The target is the RNA-binding protein Hfq.

Target sequence: MAERSQNLQDLFLNSVRKSKNPLTIFLINGVKLTGVVTSFDNFCVLLRRDGHSQLVYKHAISTIMPSQPVQMFDGEESQGA

Starting minibinder: SELSEKELKEFEKKAKRAVKKLLSEENRKKVGEPYVKAIPVGNSPLLEVDVGFKSDEDAEKFEKKLIKALQ

Here is the predicted structure of the unmutated complex.
């Protein structure tokens, strides 16, 4: 249950980090952050924009919106239909 | 409950010490003083860091170490 949710989150974060996909992150207090994910662990995400770095705790995040579509799985599996 | 002003300041001090230690251990060339600020977000801090690295690669190496140091 919690492990399954963690796995999807890790896949998403790895994908946006590797592709340098800019994100908009909405925090629980209404603050909006923008940048590229450069690092993360189980508790934190680190964003970078214009030479500035921001470390945000995951439980402070309300929503994450990537700038481009995110591919989390190999798309070749969809050809079987 | 929300993060108190004292807890935020203690986190900021911890972060500043970690940044100074990592810069000293890395024997890195840097420009200017590091900027470190903590902003409250509910019961946790948002940490803003600017160390003045010339390249994104150097900044990313530093940031990986920083996130580990703050665990």
């Amino acid at each position: 249950m919690a492990e399954r949710s963690q796995n999807l989150q890790d896949l998403f974060l790895n994908s946006v980090r590797k592709s340098k996909n800019p994100l908009t992150i909405f925090l629980i207090n209404g603050v909006k952050l923008t940048g590229v994910v450069t690092s993360f662990d189980n508790f934190c995400v680190l964003l970078r924009r214009d030479g500035h770095s921001q470390l945000v705790y995951k439980h402070a995040i309300s929503t994450i919106m990537p700038s481009q579509p995110v591919q989390m799985f190999d798309g070749e599996e969809s050809q079987g239909a | 409950s929300e993060l108190s002003e004292k807890e935020l300041k203690e986190f900021e001090k911890k972060a500043k010490r970690a940044v100074k230690k990592l810069l000293s251990e890395e024997n890195r060339k840097k420009v200017g003083e590091p900027y470190v600020k903590a902003i409250p977000v509910g019961n946790s801090p948002l940490l803003e860091v600017d160390v003045g690295f010339k390249s994104d690669e150097d900044a990313e190496k530093f940031e990986k170490k920083l996130i580990k140091a703050l665990q």

All structures and outcomes here are computed rather than measured, with each effect judged by comparing predicted interfaces.

What does Gly42Ala + Ile67Val do to the starting design?

Result: The pair is predicted to diminish binding sharply. The binder's Ile67, on helix 3, rests against Hfq's Phe40, Asp41, Cys44 and Leu55, while its loop residue Gly42 only grazes Hfq's Ile28. Valine may reach less far into that patch, and alanine may restrict the loop, but the variant cannot be placed reliably enough to tell.

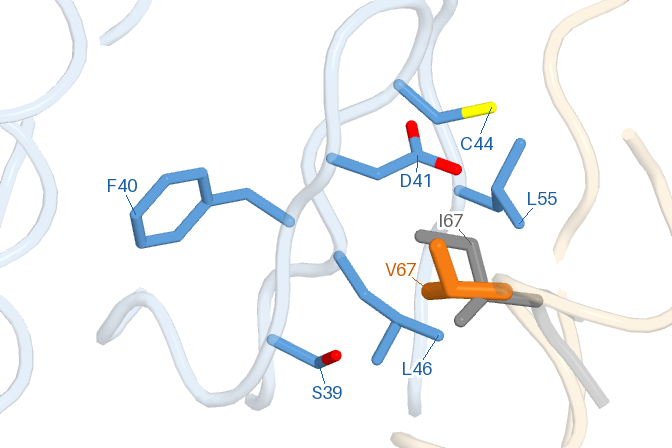
Ile67Val beside Hfq's Phe40, Asp41, Cys44 and Leu55, with the old side chain gray, the new one orange and target residues blue. In every panel, a dashed line is a polar contact in that particular model; the description keeps to bonds found in a majority of the models.

How does the starting design respond to Phe11Leu + Ala59Gly?

Result: A large predicted loss. Phe11, on the binder's first helix, lies against Hfq's Tyr57, and Ala59, on helix 3, touches Hfq's Arg48. With both side chains trimmed, no dependable bound arrangement emerges. Losing an aromatic contact could be responsible, as could putting a flexible glycine in a helix.

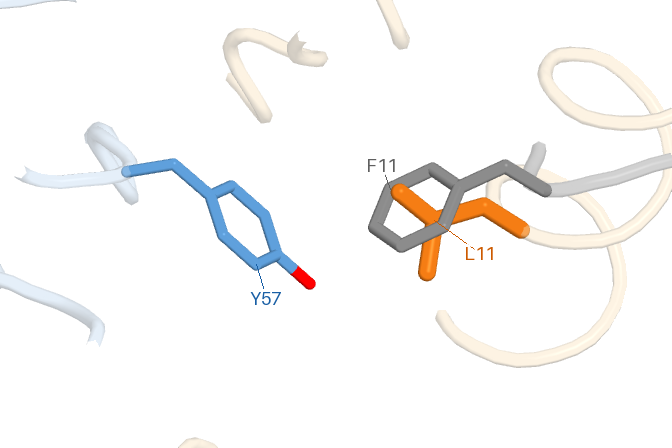
Phe11Leu next to Hfq's Tyr57.

What about Ile67Arg + Gln71Leu, near the binder's C terminus?

Result: This step is computed to be strongly unfavorable. Arginine brings a charge to the largely nonpolar patch that Ile67 covers, and leucine cannot reproduce the side-chain hydrogen bonding of Gln71, which bonds to Hfq's Asp41. Either could matter, though the variant's position on Hfq is uncertain.

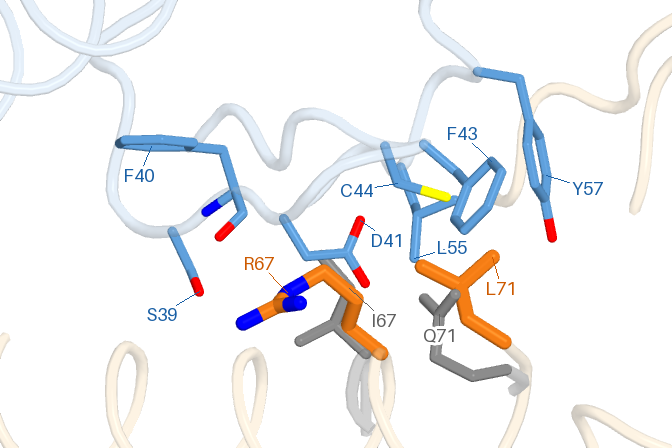
Ile67Arg + Gln71Leu overlaid on the earlier design's pose, near Hfq's Phe40, Asp41, Cys44 and Tyr57.

Does Phe11Thr + Glu48Ala change the picture?

Result: Predicted binding falls steeply. Threonine is a small, polar substitute for the ring that meets Hfq's Tyr57, while Glu48, on binder strand 2, only brushes Hfq's Ser53 and Gln54. Without a trustworthy model of the new complex, the two effects cannot be separated. The starting design stays.

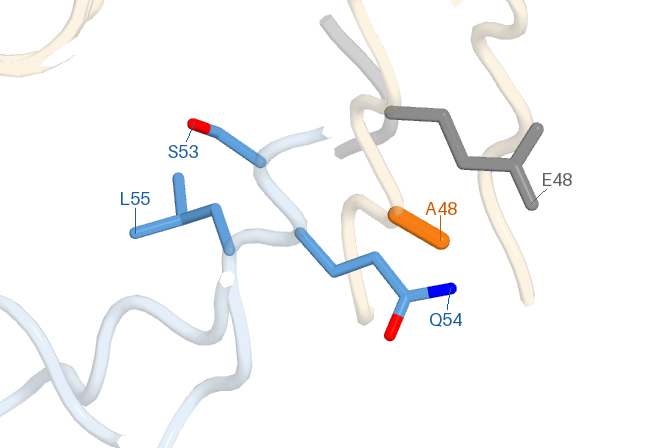
Glu48Ala alongside Hfq's Ser53, Gln54 and Leu55.

What happens with Asn43Asp + Gln71Asn?

Result: These edits are predicted to boost binding. In a binder loop, Asn43 has no lasting partner, whereas Asp43 hydrogen-bonds to Hfq's His59. At the binder's tip, the shorter Asn71 keeps the bond to Hfq's Asp41, adds one to Tyr57 and leans on Phe43, although the binder's Ile67 loses touch with Hfq's Leu55. Better-placed polar groups plausibly explain the gain. Both edits carry forward into the best design so far.

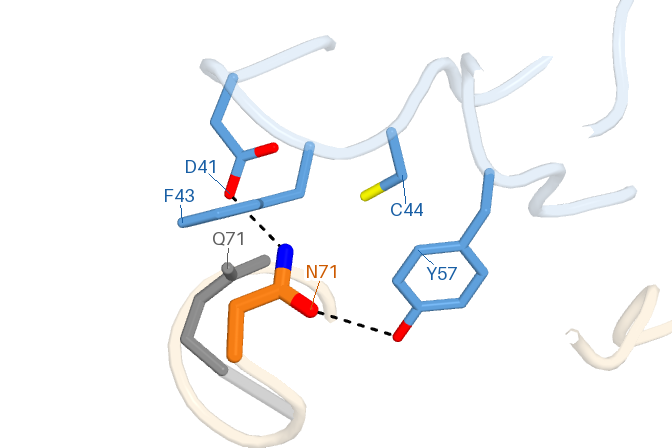
Gln71Asn among Hfq's Asp41, Phe43, Cys44 and Tyr57.

How does this new design take Leu47Ala + Asp50Thr, both on strand 2?

Result: The predicted loss is large. Leu47 pairs its backbone with that of Hfq's Leu55, as neighboring strands do in a sheet, and Asp50 touches and hydrogen-bonds to Hfq's His52. The variant has no clear placement. Alanine retains the same backbone groups, so any harm from it may come through poorer support of the strand.

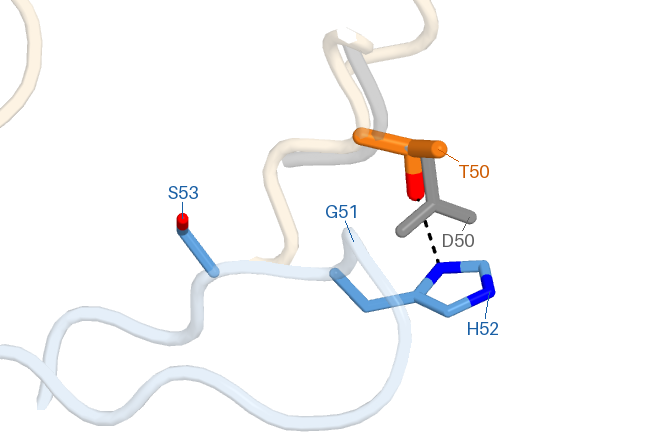
Asp50Thr near Hfq's Gly51, His52 and Ser53.

Where does Asp50Ser + Ile67Tyr lead?

Result: It is predicted to diminish binding greatly. Ser50 preserves the contacts with Hfq's His52. Tyr67 gains a hydrogen bond to Hfq's Asp41 and still meets Cys44, but gives up isoleucine's contacts with Ser39, Phe40 and Leu46. The binder's Asn71 also loses Hfq's Asp41 and Phe43, and its Glu63 loses Hfq's Leu46, suggesting that the rigid ring unsettles helix 3.

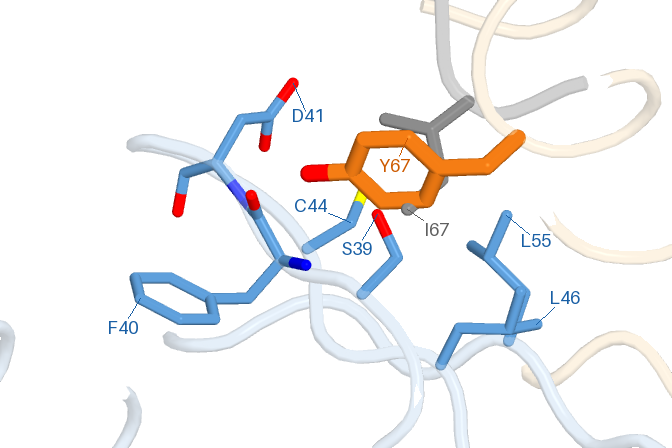
Ile67Tyr with Hfq's Ser39, Phe40, Asp41, Cys44 and Leu46.

What is the effect of Leu3Ile + Ile67Met?

Result: A predicted gain. Binder position 3 makes no steady contact with either side chain. Met67 keeps Hfq's Ser39, Phe40, Asp41 and Cys44 and reaches Leu55 in place of Leu46. A flexible, unbranched nonpolar chain may follow this surface more closely. The pair comes out ahead even though binder Ala59 leaves Hfq's Arg48 and binder Glu63 loses its bond to Hfq's Thr38. Both edits join the best design so far.

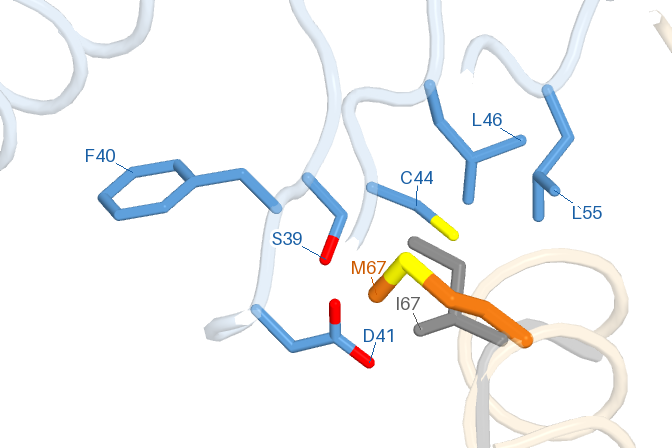
Ile67Met with Hfq's Ser39, Phe40, Asp41, Cys44 and Leu55.

How do the larger side chains of Phe11Trp + Val41Leu fare?

Result: They are computed to be highly unfavorable. Val41, on binder strand 1, nestles among Hfq's Leu27, Asn29 and Ala60, while Phe11 meets Hfq's Tyr57. Both edits keep a broadly nonpolar character, so size or shape may be the problem, but the modelled complex is too uncertain to show a clash.

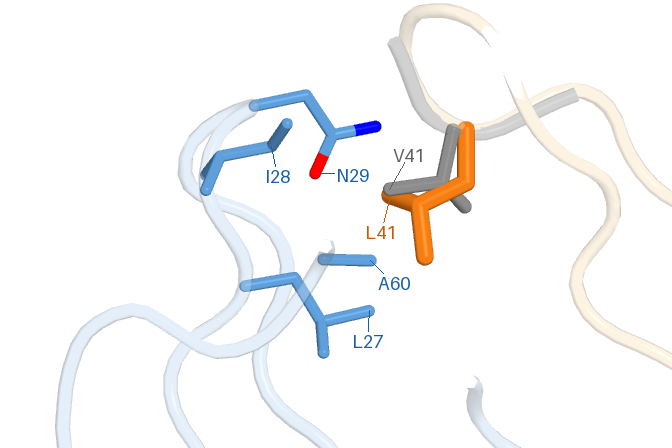
Val41Leu beside Hfq's Leu27, Ile28, Asn29 and Ala60.

What follows from Asp43Asn + Val51Ala?

Result: Predicted binding is essentially unchanged. In the best design so far, Asp43 only skims Hfq's His59, and asparagine does the same. Binder loop position 51 has no steady contact before or after. This suggests that the charge at 43 contributes little here, and neither edit is kept.

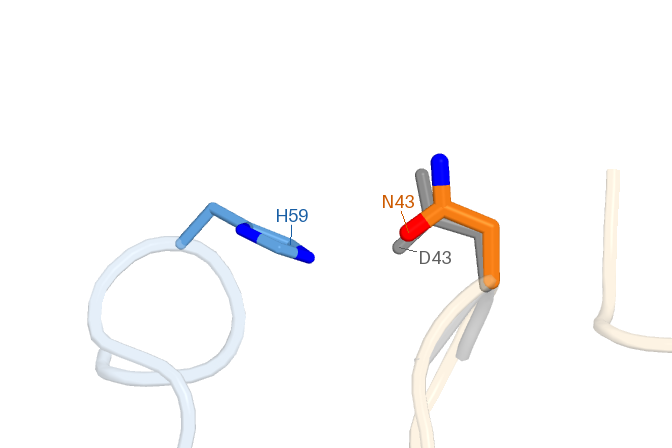
Asp43Asn next to Hfq's His59.

What does the interface make of Val41Trp + Asp56Tyr?

Result: A heavy predicted loss. Trp41 still touches Hfq's Leu27, but trades Asn29 and Ala60 for Val31, Lys32, Leu33 and Val56. On binder helix 3, Tyr56 merely rests against Hfq's Arg48, where aspartate forms a salt bridge. The broader contact apparently fails to make up for valine's fit, the charge pair, or both.

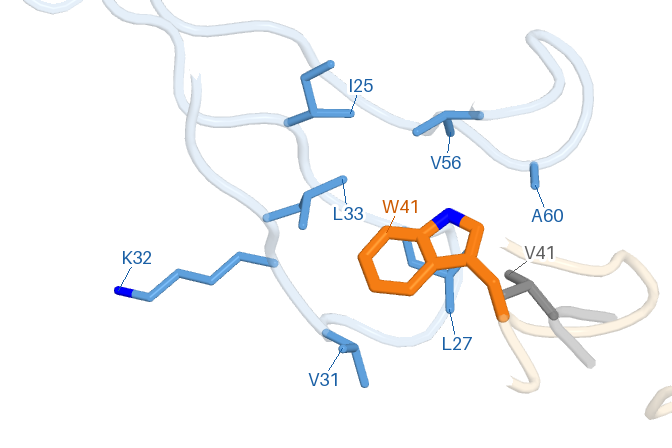
Val41Trp among Hfq's Leu27, Val31, Lys32, Leu33, Val56 and Ala60.

How does strand 2 respond to Pro45Phe + Glu48Ile?

Result: The edits are predicted to diminish binding severely. The binder's Pro45 sits against Hfq's Tyr57, and its Glu48 is at the fringe of Hfq's Ser53 and Gln54. Proline may help by fixing the shape of the strand's start. That remains a guess, since the variant finds no convincing position.

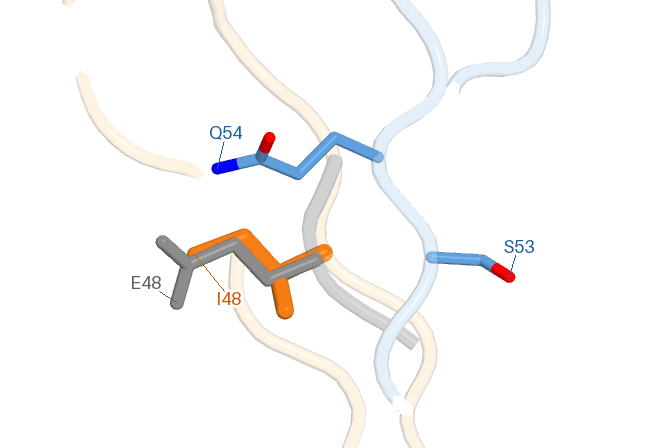
Glu48Ile overlaid on the earlier design's pose, beside Hfq's Ser53 and Gln54.

Does Asp50Leu + Lys64Arg make a difference?

Result: It is computed to be roughly neutral. Leu50 gives up the hydrogen bond to Hfq's His52 but lies against both His52 and Gly51. On helix 3, Arg64 stays peripheral, much like lysine, and Glu63 regains its bond to Hfq's Thr38. The hydrogen bond at binder position 50 therefore looks replaceable. The best design so far stands.

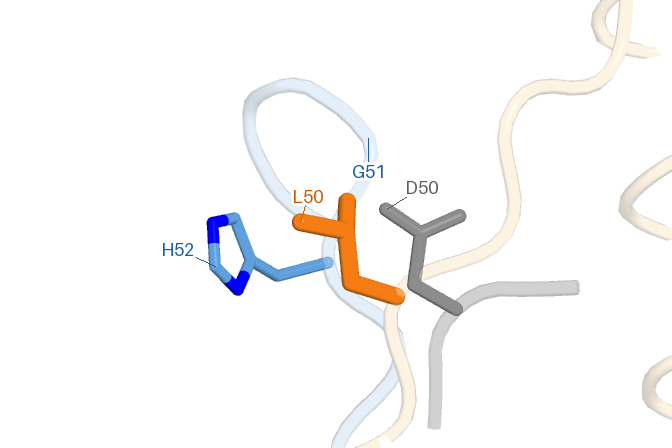
Asp50Leu beside Hfq's Gly51 and His52.

What comes of Glu63Phe + Asn71Lys?

Result: A large loss is predicted. Phe63 touches Hfq's Leu46 and Ser53, but cannot make glutamate's salt bridge to Arg48 or its hydrogen bond to Ser53. Lys71 forms a salt bridge with Hfq's Asp41 while abandoning Tyr57 and Phe43. That charge pair and a new bond from binder Asp50 to the backbone of Hfq's Ser53 seem insufficient compensation.

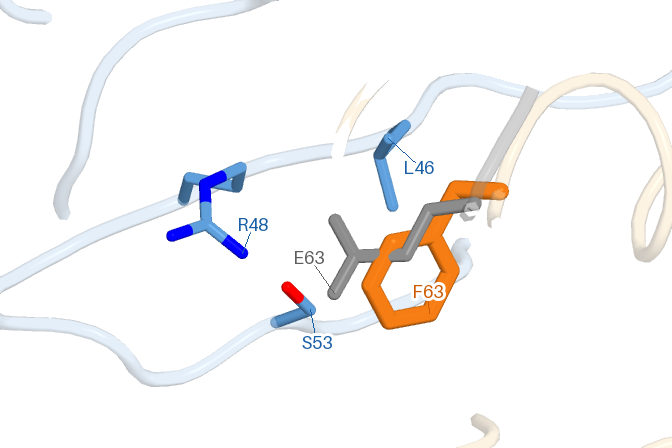
Glu63Phe near Hfq's Leu46, Arg48 and Ser53.

How about Leu47Ile + Glu60Gln?

Result: The step is computed to be unfavorable. Ile47 maintains backbone pairing with Hfq's Leu55, but Gln60, on helix 3, drops glutamate's contacts with Hfq's Thr38 and Arg48. The binder's Phe11 and Asn71 also part from Hfq's Tyr57 and Phe43, respectively. These losses may outweigh new hydrogen bonds from binder Pro40 to Hfq's Asn29 and from binder Glu63 to Hfq's Thr38.

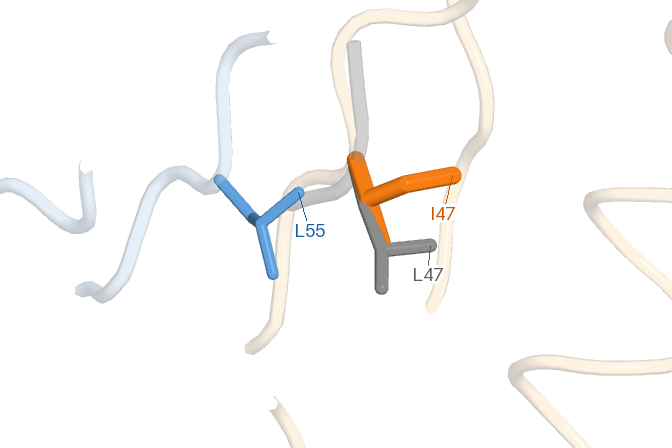
Leu47Ile alongside Hfq's Leu55.

What does Asn27Glu + Glu63Asp bring?

Result: It is predicted to boost binding. Position 27, on binder helix 2, has no steady contact either way. The shorter Asp63 keeps the salt bridge to Hfq's Arg48 and the contact with Leu46, and now hydrogen-bonds to Thr38 instead of Ser53.

Nearby, binder Glu60 exchanges its contact with Hfq's Thr38 for a salt bridge to Lys20, binder Ala59 returns to Hfq's Arg48, and binder Val49 adds a backbone bond to Hfq's Ser53. In return, the binder's Asp56 loses its bridge to Arg48, and its Asn71 leaves Hfq's Phe43. A shorter acid may let helix 3 settle more comfortably. Both edits enter the best design so far.

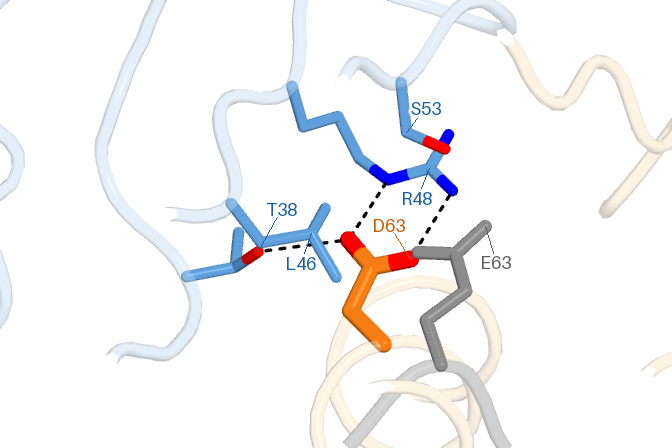
Glu63Asp among Hfq's Thr38, Leu46, Arg48 and Ser53.

How does that design handle Asp43Pro + Leu47Asp?

Result: Predicted binding drops drastically. The binder's Asp43 now hydrogen-bonds to Hfq's His59, and its Leu47 both pairs with and presses against Hfq's Leu55. Proline removes the polar side chain and constrains the loop, while aspartate is charged and a poor strand former. Either might explain why the variant lacks a reliable binding mode.

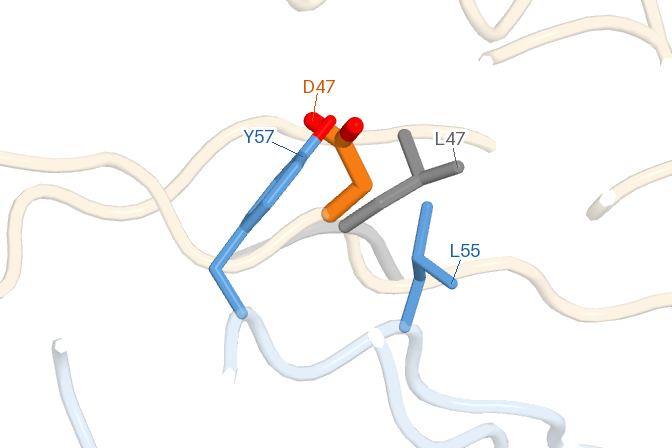
Leu47Asp near Hfq's Leu55 and Tyr57.

What happens with a pair of glutamines, Leu47Gln + Asp63Gln?

Result: A large predicted loss, with the binder's placement left unresolved. Gln47 puts a polar group where leucine meets Hfq's Leu55, and neutral Gln63 cannot form a salt bridge with Hfq's Arg48. The edits may weaken the strand and helix contacts at once.

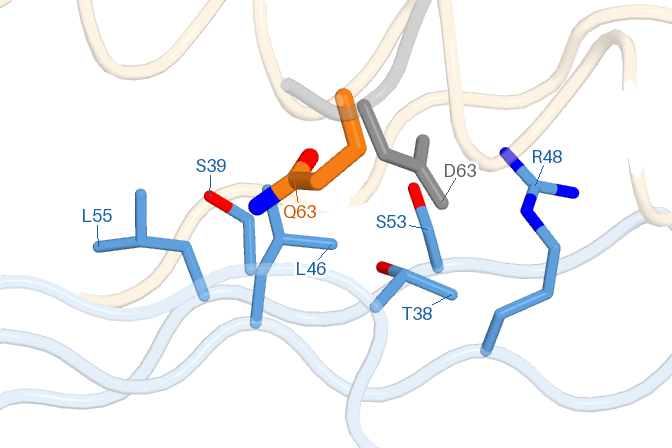
Asp63Gln overlaid on the earlier design's pose, near Hfq's Thr38, Leu46, Arg48 and Ser53.

Where does Leu46Phe + Glu48Gln take the design?

Result: It is computed to be strongly unfavorable. On binder strand 2, Phe46 retains leucine's contacts with Hfq's Leu33 and Val56 and adds Gln54, while Gln48 remains marginal. However, binder Val49 loses its added bond to Hfq's Ser53, and binder Asp63 separates from Hfq's Leu46. The bulkier ring may nudge the binder out of alignment, though these modest shifts do not fully explain so large a loss.

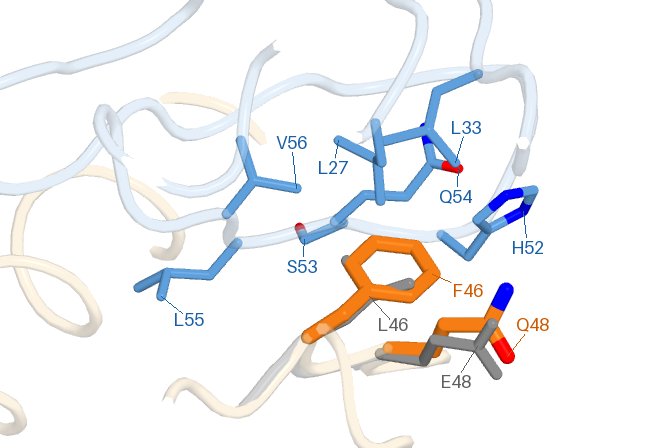
Leu46Phe + Glu48Gln beside Hfq's Leu33, Ser53, Gln54 and Val56.

The best design overall carries Leu3Ile + Asn27Glu + Asn43Asp + Glu63Asp + Ile67Met + Gln71Asn. It shows a large predicted gain over the start, and its interface is modelled with confidence.

Final sequence: SEISEKELKEFEKKAKRAVKKLLSEEERKKVGEPYVKAIPVGDSPLLEVDVGFKSDEDAEKFDKKLMKALN

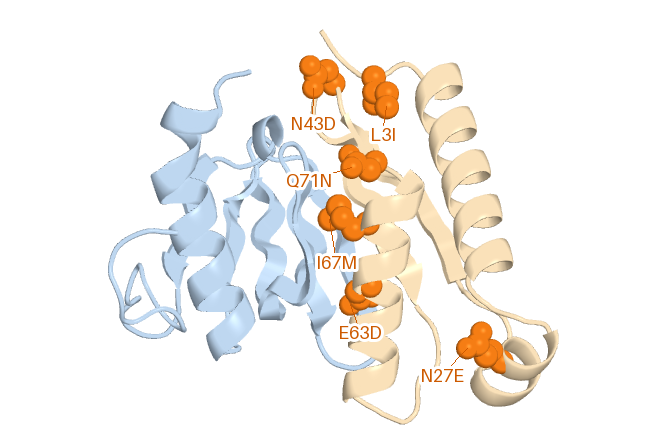
The whole final complex, with Hfq pale blue, the binder pale orange and side chains that differ from the start as orange spheres.

So what does Hfq want from a binder? Because edits come in pairs, preferences at single positions are inferences. The predictions favor a binder strand whose Leu47 and Val49 pair with the backbone of Hfq's Leu55 and Ser53, surrounded by closely fitted nonpolar side chains. Binder Val41 sits by Hfq's Leu27 and Ala60, binder Leu46 by Hfq's Leu33 and Val56, and binder Phe11 and Pro45 against Hfq's Tyr57.

Along helix 3, they favor a short acid at 63, facing Hfq's Arg48 and Thr38, and a flexible nonpolar methionine at 67, covering the patch around Hfq's Phe40, Cys44 and Leu55. The binder's Glu60 adds a salt bridge to Hfq's Lys20. The edges look less exacting: position 43 tolerates aspartate or asparagine, and 50 aspartate or leucine. Asn71 arrives in a favorable step but has no steady contact in the final model.

The predictions argue against pairs of edits that enlarge binder residue 41 or 46, replace Phe11, Pro45 or Leu47, remove the charge at 63, or put a smaller, charged or aromatic residue at 67. Overall, they favor preserving the paired strand and refining side-chain length and flexibility on the helix beside it.